Scientist: What kind of surface does this 65-residue minibinder cover on its target, a gamma-glutamylcyclotransferase from a Rhodobiaceae bacterium?

The target is: MKRLYFAYGSNMATQQMRARCPGAQPLGPARLDGWRFYVNRRGTASIKPAAGHCVHGVVWRIAPEHKTTLDHYEGIRLRRYLAREVTLVHARGMLRGFAYVGTHLGEGRPVRAYLEGVVIPAARAWDLPQTYIEELQGWFRVPPVGPAKPRRPGRSWKP

The starting binder is: REERESAENARRRMANMKAHEEIQLRGDVRDLRRRGASPRAIRRYERRMRRMLRESLARAARELR

Predicted starting complex, target first:
Amino acid sequence: MKRLYFAYGSNMATQQMRARCPGAQPLGPARLDGWRFYVNRRGTASIKPAAGHCVHGVVWRIAPEHKTTLDHYEGIRLRRYLAREVTLVHARGMLRGFAYVGTHLGEGRPVRAYLEGVVIPAARAWDLPQTYIEELQGWFRVPPVGPAKPRRPGRSWKP
Amino acid sequence: REERESAENARRRMANMKAHEEIQLRGDVRDLRRRGASPRAIRRYERRMRRMLRESLARAARELR
């Protein structure tokens, strides 16, 4: 009963994924439409619904024991992340799989060892779109968390 | 010299994996305390997560040989 797993964070890295889940097989890049990448308050990746956006990542074919291991790493019992079924655009067509979606929606500054040290290099190694890699890099410019200060498109009353 | 640089990069990636998992584990322990988990339950969780990390790092290290 193998399943398809969509990784958009550090599990895109082949070295890490093989270490955690020996024998997992990559199916390669895929896109998840209607969602966007964000960095949470712990400084690590999650995704949230966002019309007109997409998330790029890697699909892995995994065994049941791999899912058990990943659930532990993702803190399923603590409800840090939850598994959710997703439909993915892949070079070979549409795929049905699952992704881990974080329960903490607050955004924050990335942990450098994680985003710059693992996630971005993995995205480059999989040849994910350059514009998407630039989106990931943009998270280093996100200010520290404080009272929400959205840069709302202007109510034109002020230039 | 290239083999040395490649092994150095792999060790750096392993260090990054370890650092990331340690940050997550500290956060998980904090969350468990907030939810009222007993000290015994927290120690059990920590032991499991540290064992999993050690095993994954050992597998990653074997691939460098």

Colleague: It covers an arginine-rich patch of helices and loops. The binder's first helix pairs acids with target R20, R42 and R80, while its second lies across target A19, H72, Y73 and L78. All structures and binding changes here are computed predictions, not laboratory measurements. Each mutant is compared with the baseline, the best design so far.

Scientist: Does E to R at binder position 3 undermine what the baseline does well?

Colleague: No, it is predicted to keep pace. Neither side chain makes lasting contact with the target, which probably explains why reversing the charge is tolerated. The baseline keeps E3.

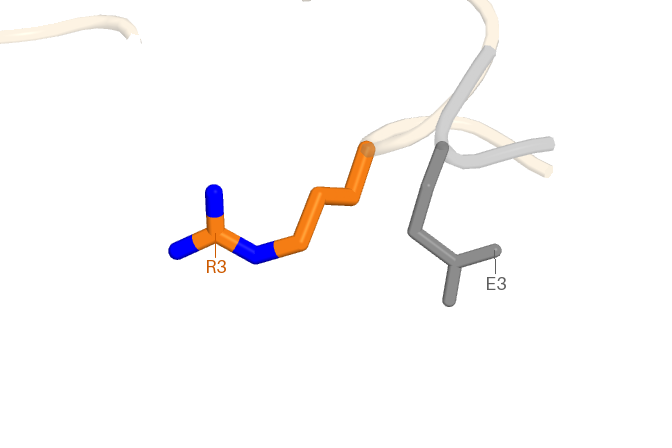
E to R at position 3, with the old side chain gray and the new orange; target residues, otherwise blue, are too distant to appear. Only one of the repeated predictions is pictured each time, with dashes for its possible hydrogen bonds; the text goes by what most predictions agree on, which may be fewer bonds.

Scientist: Is the mutant with R to T at position 59 predicted to bind more strongly?

Colleague: No, far more weakly. This second-helix arginine hydrogen-bonds to the backbone of target A19 and rests against A19 and P22. Threonine only grazes A19, and seems too short to replace it.

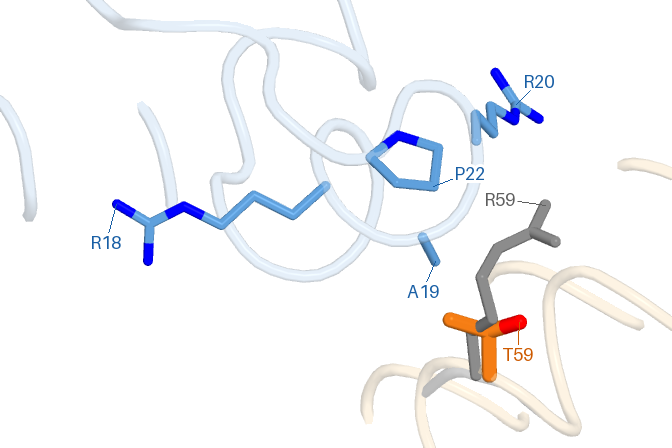
R to T at position 59, beside target R18, A19, R20 and P22.

Scientist: Where does a mutant stand with Q to P at position 24, R to M at 35, L to T at 53 and S to F at 56?

Colleague: Far behind the baseline in predicted binding. Position 24 loses its hydrogen bonds to target R42 and R80, position 35 its bond to target L78, and position 56 its bond to target Y73. Proline may also distort the first helix, but no single substitution can be blamed.

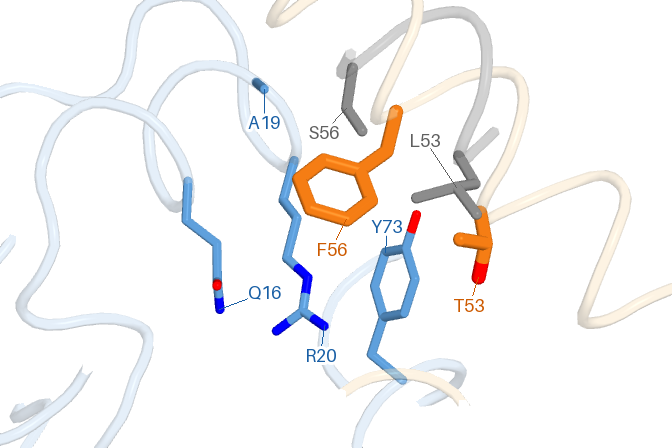
S to F at position 56 and L to T at 53, near target Q16, A19, R20 and Y73.

Scientist: If built, would a mutant with R to Q at position 13, E to K at 21, G to Q at 27 and Y to A at 45 beat the baseline?

Colleague: Probably not; it is predicted to fall far short. Its placement is too uncertain to read new contacts. One possible cause is that binder E21 forms a salt bridge with target R20, which lysine would repel.

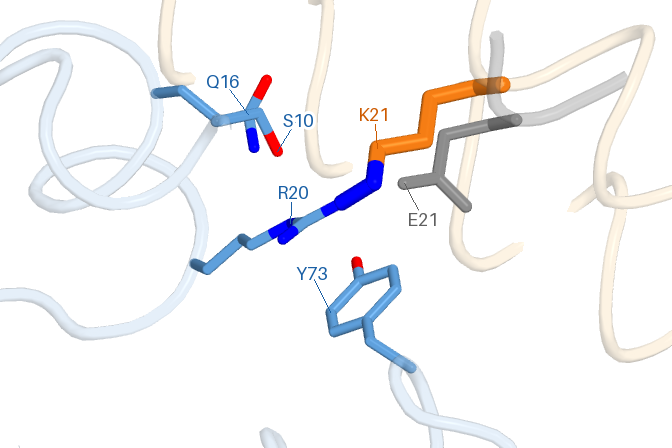
E to K at position 21, near target S10, Q16, R20 and Y73.

Scientist: Is I to P at position 23 expected to enhance or reduce affinity?

Colleague: It is expected to reduce it. Isoleucine's hydrophobic contact with target V111 disappears, and proline, lacking a backbone amide hydrogen, may weaken the first helix.

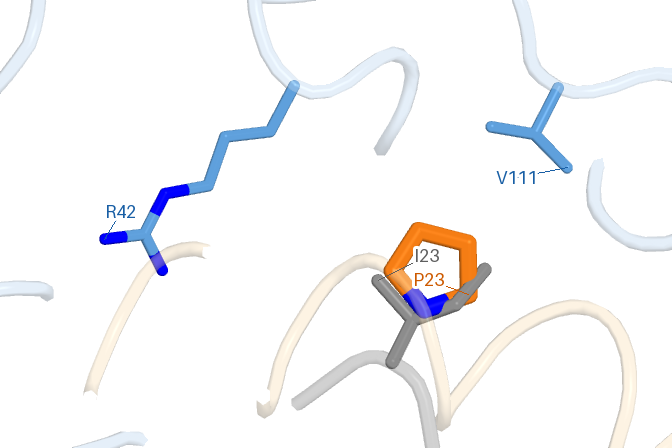
I to P at position 23, beside target R42 and V111.

Scientist: Does L to M at position 53 undermine the baseline?

Colleague: No, it improves predicted binding, and this mutant becomes the baseline. Both side chains merely brush target Y73 from the second helix, so the contacts don't explain the gain.

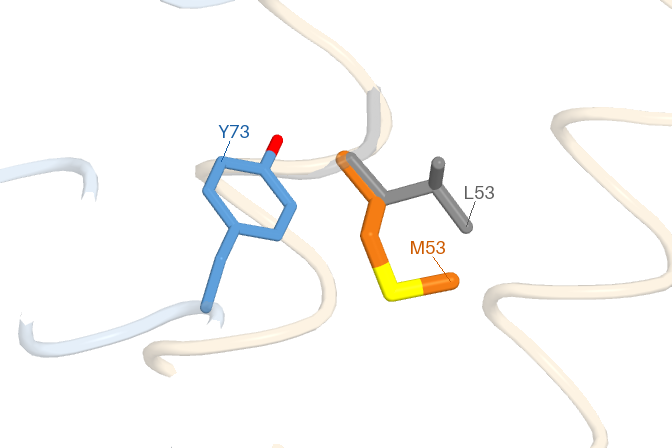
L to M at position 53, beside target Y73.

Scientist: Is D to E at position 28 predicted to strengthen binding?

Colleague: No, predicted binding is much weaker. Aspartate forms salt bridges with both target R42 and R80, whereas glutamate keeps only R80. Binder Q24 also loses its hydrogen bonds to both. With charge unchanged, the extra methylene apparently upsets a closely fitted network.

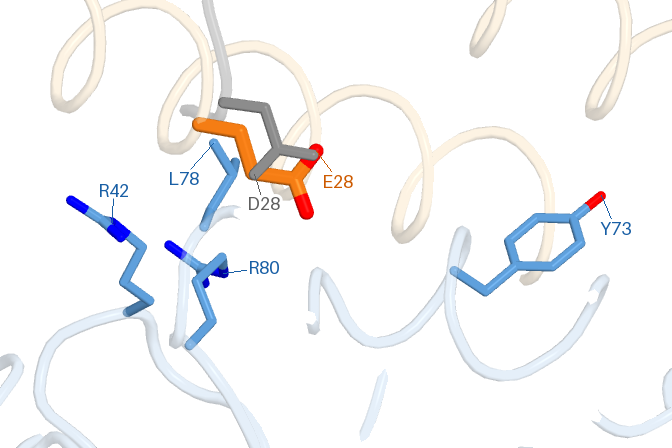
D to E at position 28, among target R42, Y73, L78 and R80.

Scientist: Where does E to M at position 63 stand against the baseline?

Colleague: Level in the predictions, so it isn't kept. Methionine settles against target R18 while binder S56 loses contact with target A19, possibly an even trade.

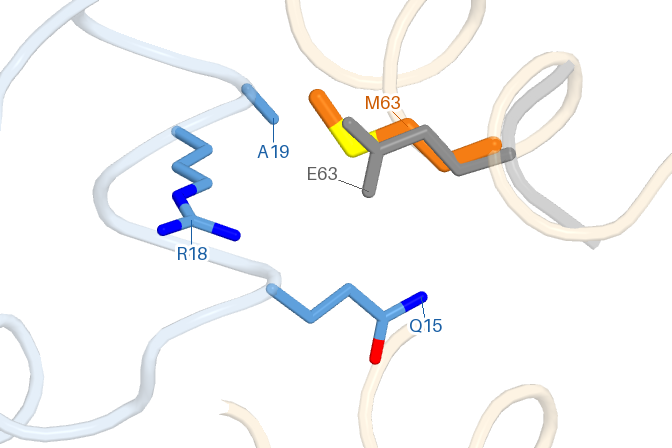
E to M at position 63, near target Q15, R18 and A19.

Scientist: Would a mutant built with only R to Q at position 13 beat the baseline?

Colleague: Probably not; they are predicted to be even, and R13 stays. Its hydrogen bond to target Q15 fades to a slight touch and seems dispensable. That points toward the other substitutions in the earlier mutant containing this one.

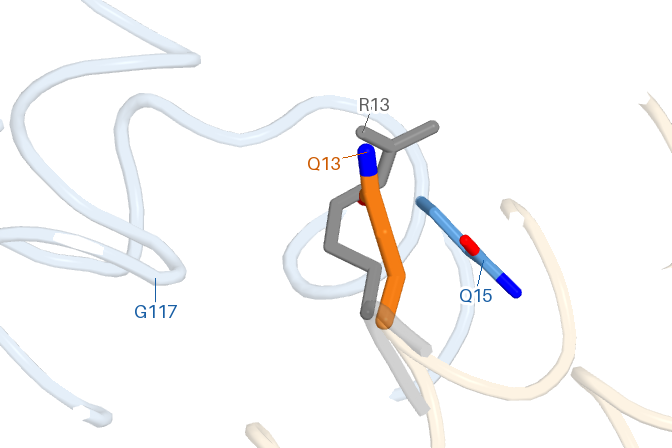
R to Q at position 13, near target Q15 and G117.

Scientist: What is expected for affinity with R to L at position 13, E to D at 21, R to F at 48 and S to A at 56?

Colleague: It is expected to rise, and all four join the baseline. L13 nestles against target Q15 and V118, and D21 keeps the salt bridge to target R20. F48 lies against target H72, giving up a hydrogen bond but removing a positive charge near target R77. A56 still meets target A19 and R20, without serine's bond to Y73. Better nonpolar contact and less repulsion may outweigh the lost bonds, though no substitution is isolated.

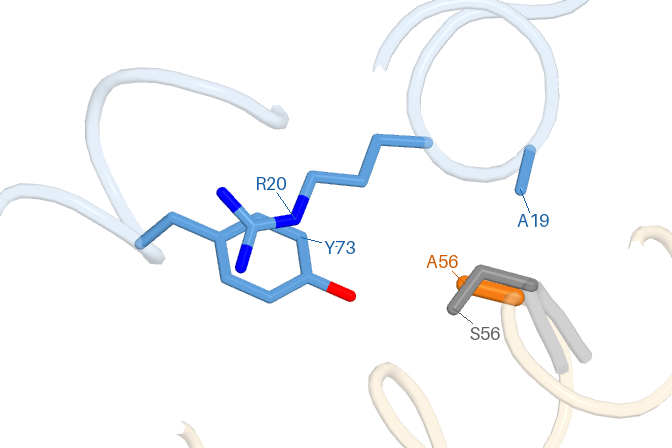
S to A at position 56, beside target A19, R20 and Y73.

Scientist: Do L to S at position 13, I to Q at 23, F to Q at 48 and A to E at 60 undermine that baseline?

Colleague: Yes, predicted binding weakens. Q23, Q48 and E60 gain hydrogen bonds to target R42, H72 and Q15, respectively, but the nonpolar contacts of binder L13, I23 and F48 fade. The new bonds may not repay that loss, since polar groups must shed water to form them.

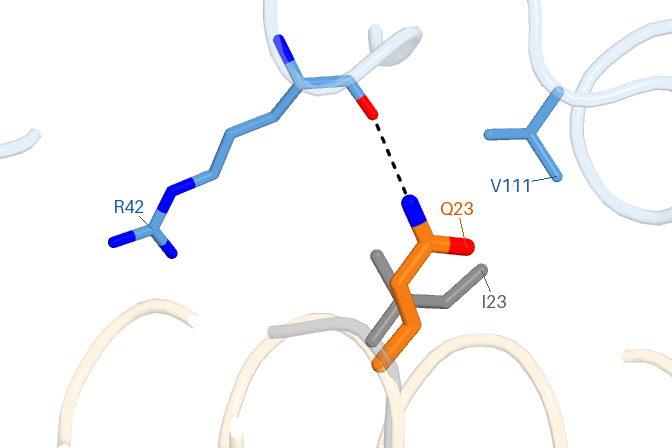
I to Q at position 23, beside target R42 and V111.

Scientist: Is the mutant with A to V at position 41 predicted to bind more strongly?

Colleague: No, it appears comparable and isn't kept. Alanine's contact with target P159 goes, as does binder L32's with target W157, suggesting that these loop contacts contribute little.

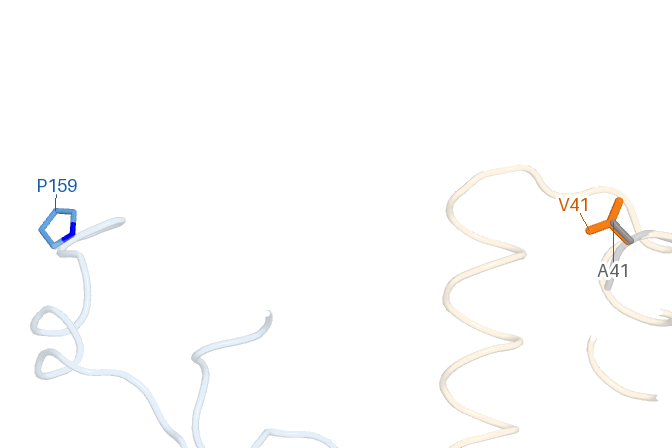
A to V at position 41, near target P159.

Scientist: Where does a mutant stand with L to Y at position 13, N to D at 16, G to A at 27 and R to Q at 35?

Colleague: Far behind the baseline, by prediction. Positions 13 and 16 both lose target V118, and Q35 lacks arginine's bond to the target L78 backbone. Binder positions 24 and 27 lose their backbone hydrogen bonds to target R42. Alanine's methyl may crowd that arginine, though the other substitutions could matter as much.

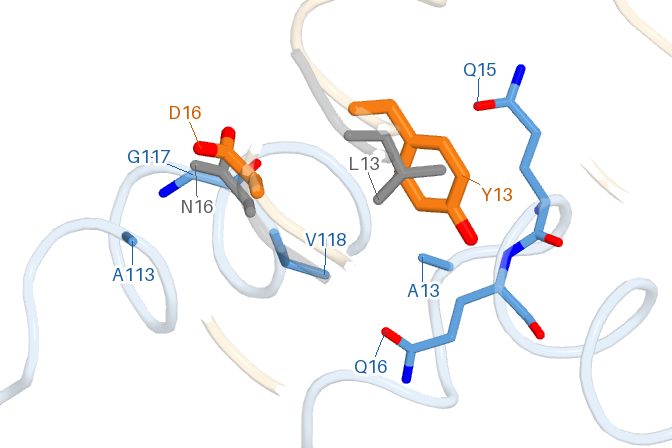
L to Y at position 13 and N to D at 16, near target A13, Q15, A113, G117 and V118.

Scientist: If built, would a mutant with H to K at position 20, Y to H at 45, A to S at 56 and E to M at 63 beat the baseline?

Colleague: Probably not; it is predicted to fall short. K20 still meets target Y114 but brings positive charge near target R20. H45 loses tyrosine's snug contact with target L78 and W157, and binder Q24 loses bonds to target R42 and T44. These costs plausibly exceed S56's restored bond to target Y73.

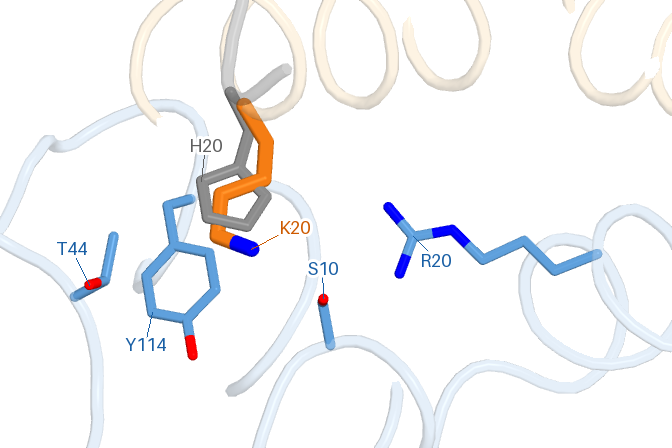
H to K at position 20, among target S10, R20, T44 and Y114.

Scientist: Is L to F at position 32 expected to enhance or reduce affinity?

Colleague: Neither is expected, so leucine stays. Phenylalanine keeps target L78 and exchanges target W157 for R77, suggesting room for either hydrophobic side chain.

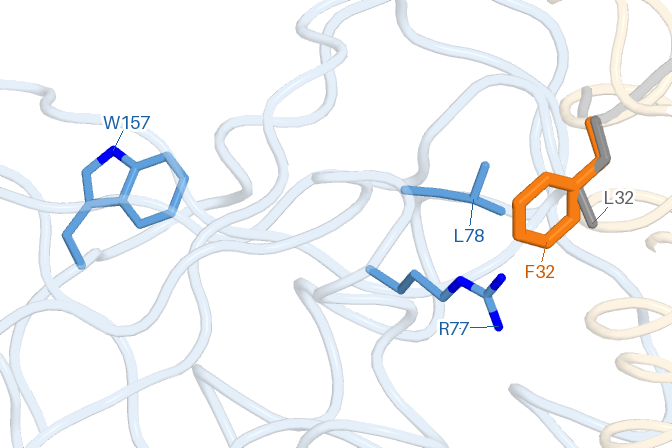
L to F at position 32, near target R77, L78 and W157.

Scientist: Do A to R at position 7, Q to N at 24, Y to H at 45 and L to I at 64 undermine the baseline?

Colleague: Yes, modelled binding is weaker. The shorter N24 loses glutamine's hydrogen bonds to target R42, T44 and R80, and H45 only skims target L78. Positions 7 and 64 have little or no contact either way, making them less likely causes.

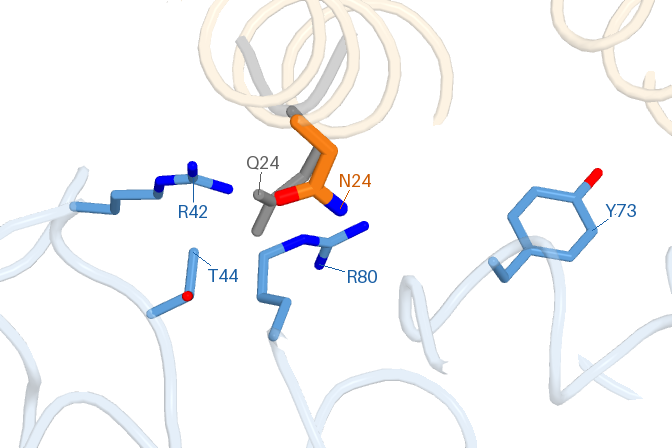
Q to N at position 24, among target R42, T44, Y73 and R80.

Scientist: Which design comes out best overall?

Colleague: The one combining L to M at position 53 with R to L at 13, E to D at 21, R to F at 48 and S to A at 56. It is predicted to bind far better than the starting binder.

Its sequence is: REERESAENARRLMANMKAHDEIQLRGDVRDLRRRGASPRAIRRYERFMRRMMREALARAARELR

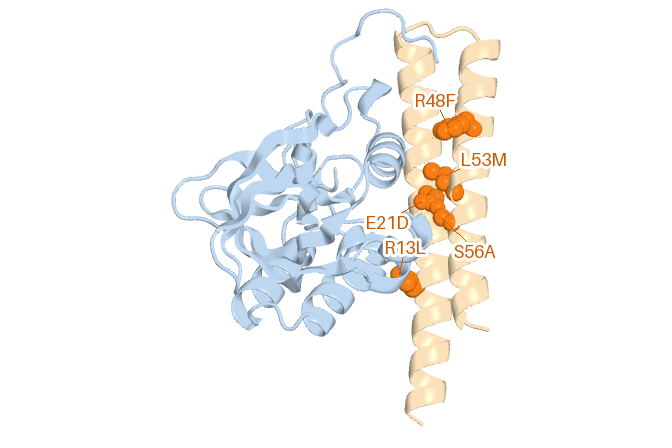
The final complex, with the target pale blue, the binder pale orange and the substituted side chains as orange spheres.

Scientist: So what does this target want from a binder?

Colleague: The predictions favor a precise polar core facing target R42 and R80. The clearest requirement is aspartate at binder position 28, probably supported by glutamine at 24 and glycine at 27. They also favor the long arginine at 59 reaching the target A19 backbone, and retaining isoleucine at 23 against target V111.

Around that core, they favor methionine at 53 and, as a group, nonpolar side chains at 13, 48 and 56 with an acid at 21. They argue against proline in the first helix and lengthening the acid at 28. Less certainly, because those substitutions come in combinations, they discourage shortening the amide at 24, replacing tyrosine at 45, placing positive charge near target R20, and trading hydrophobic contacts for hydrogen bonds.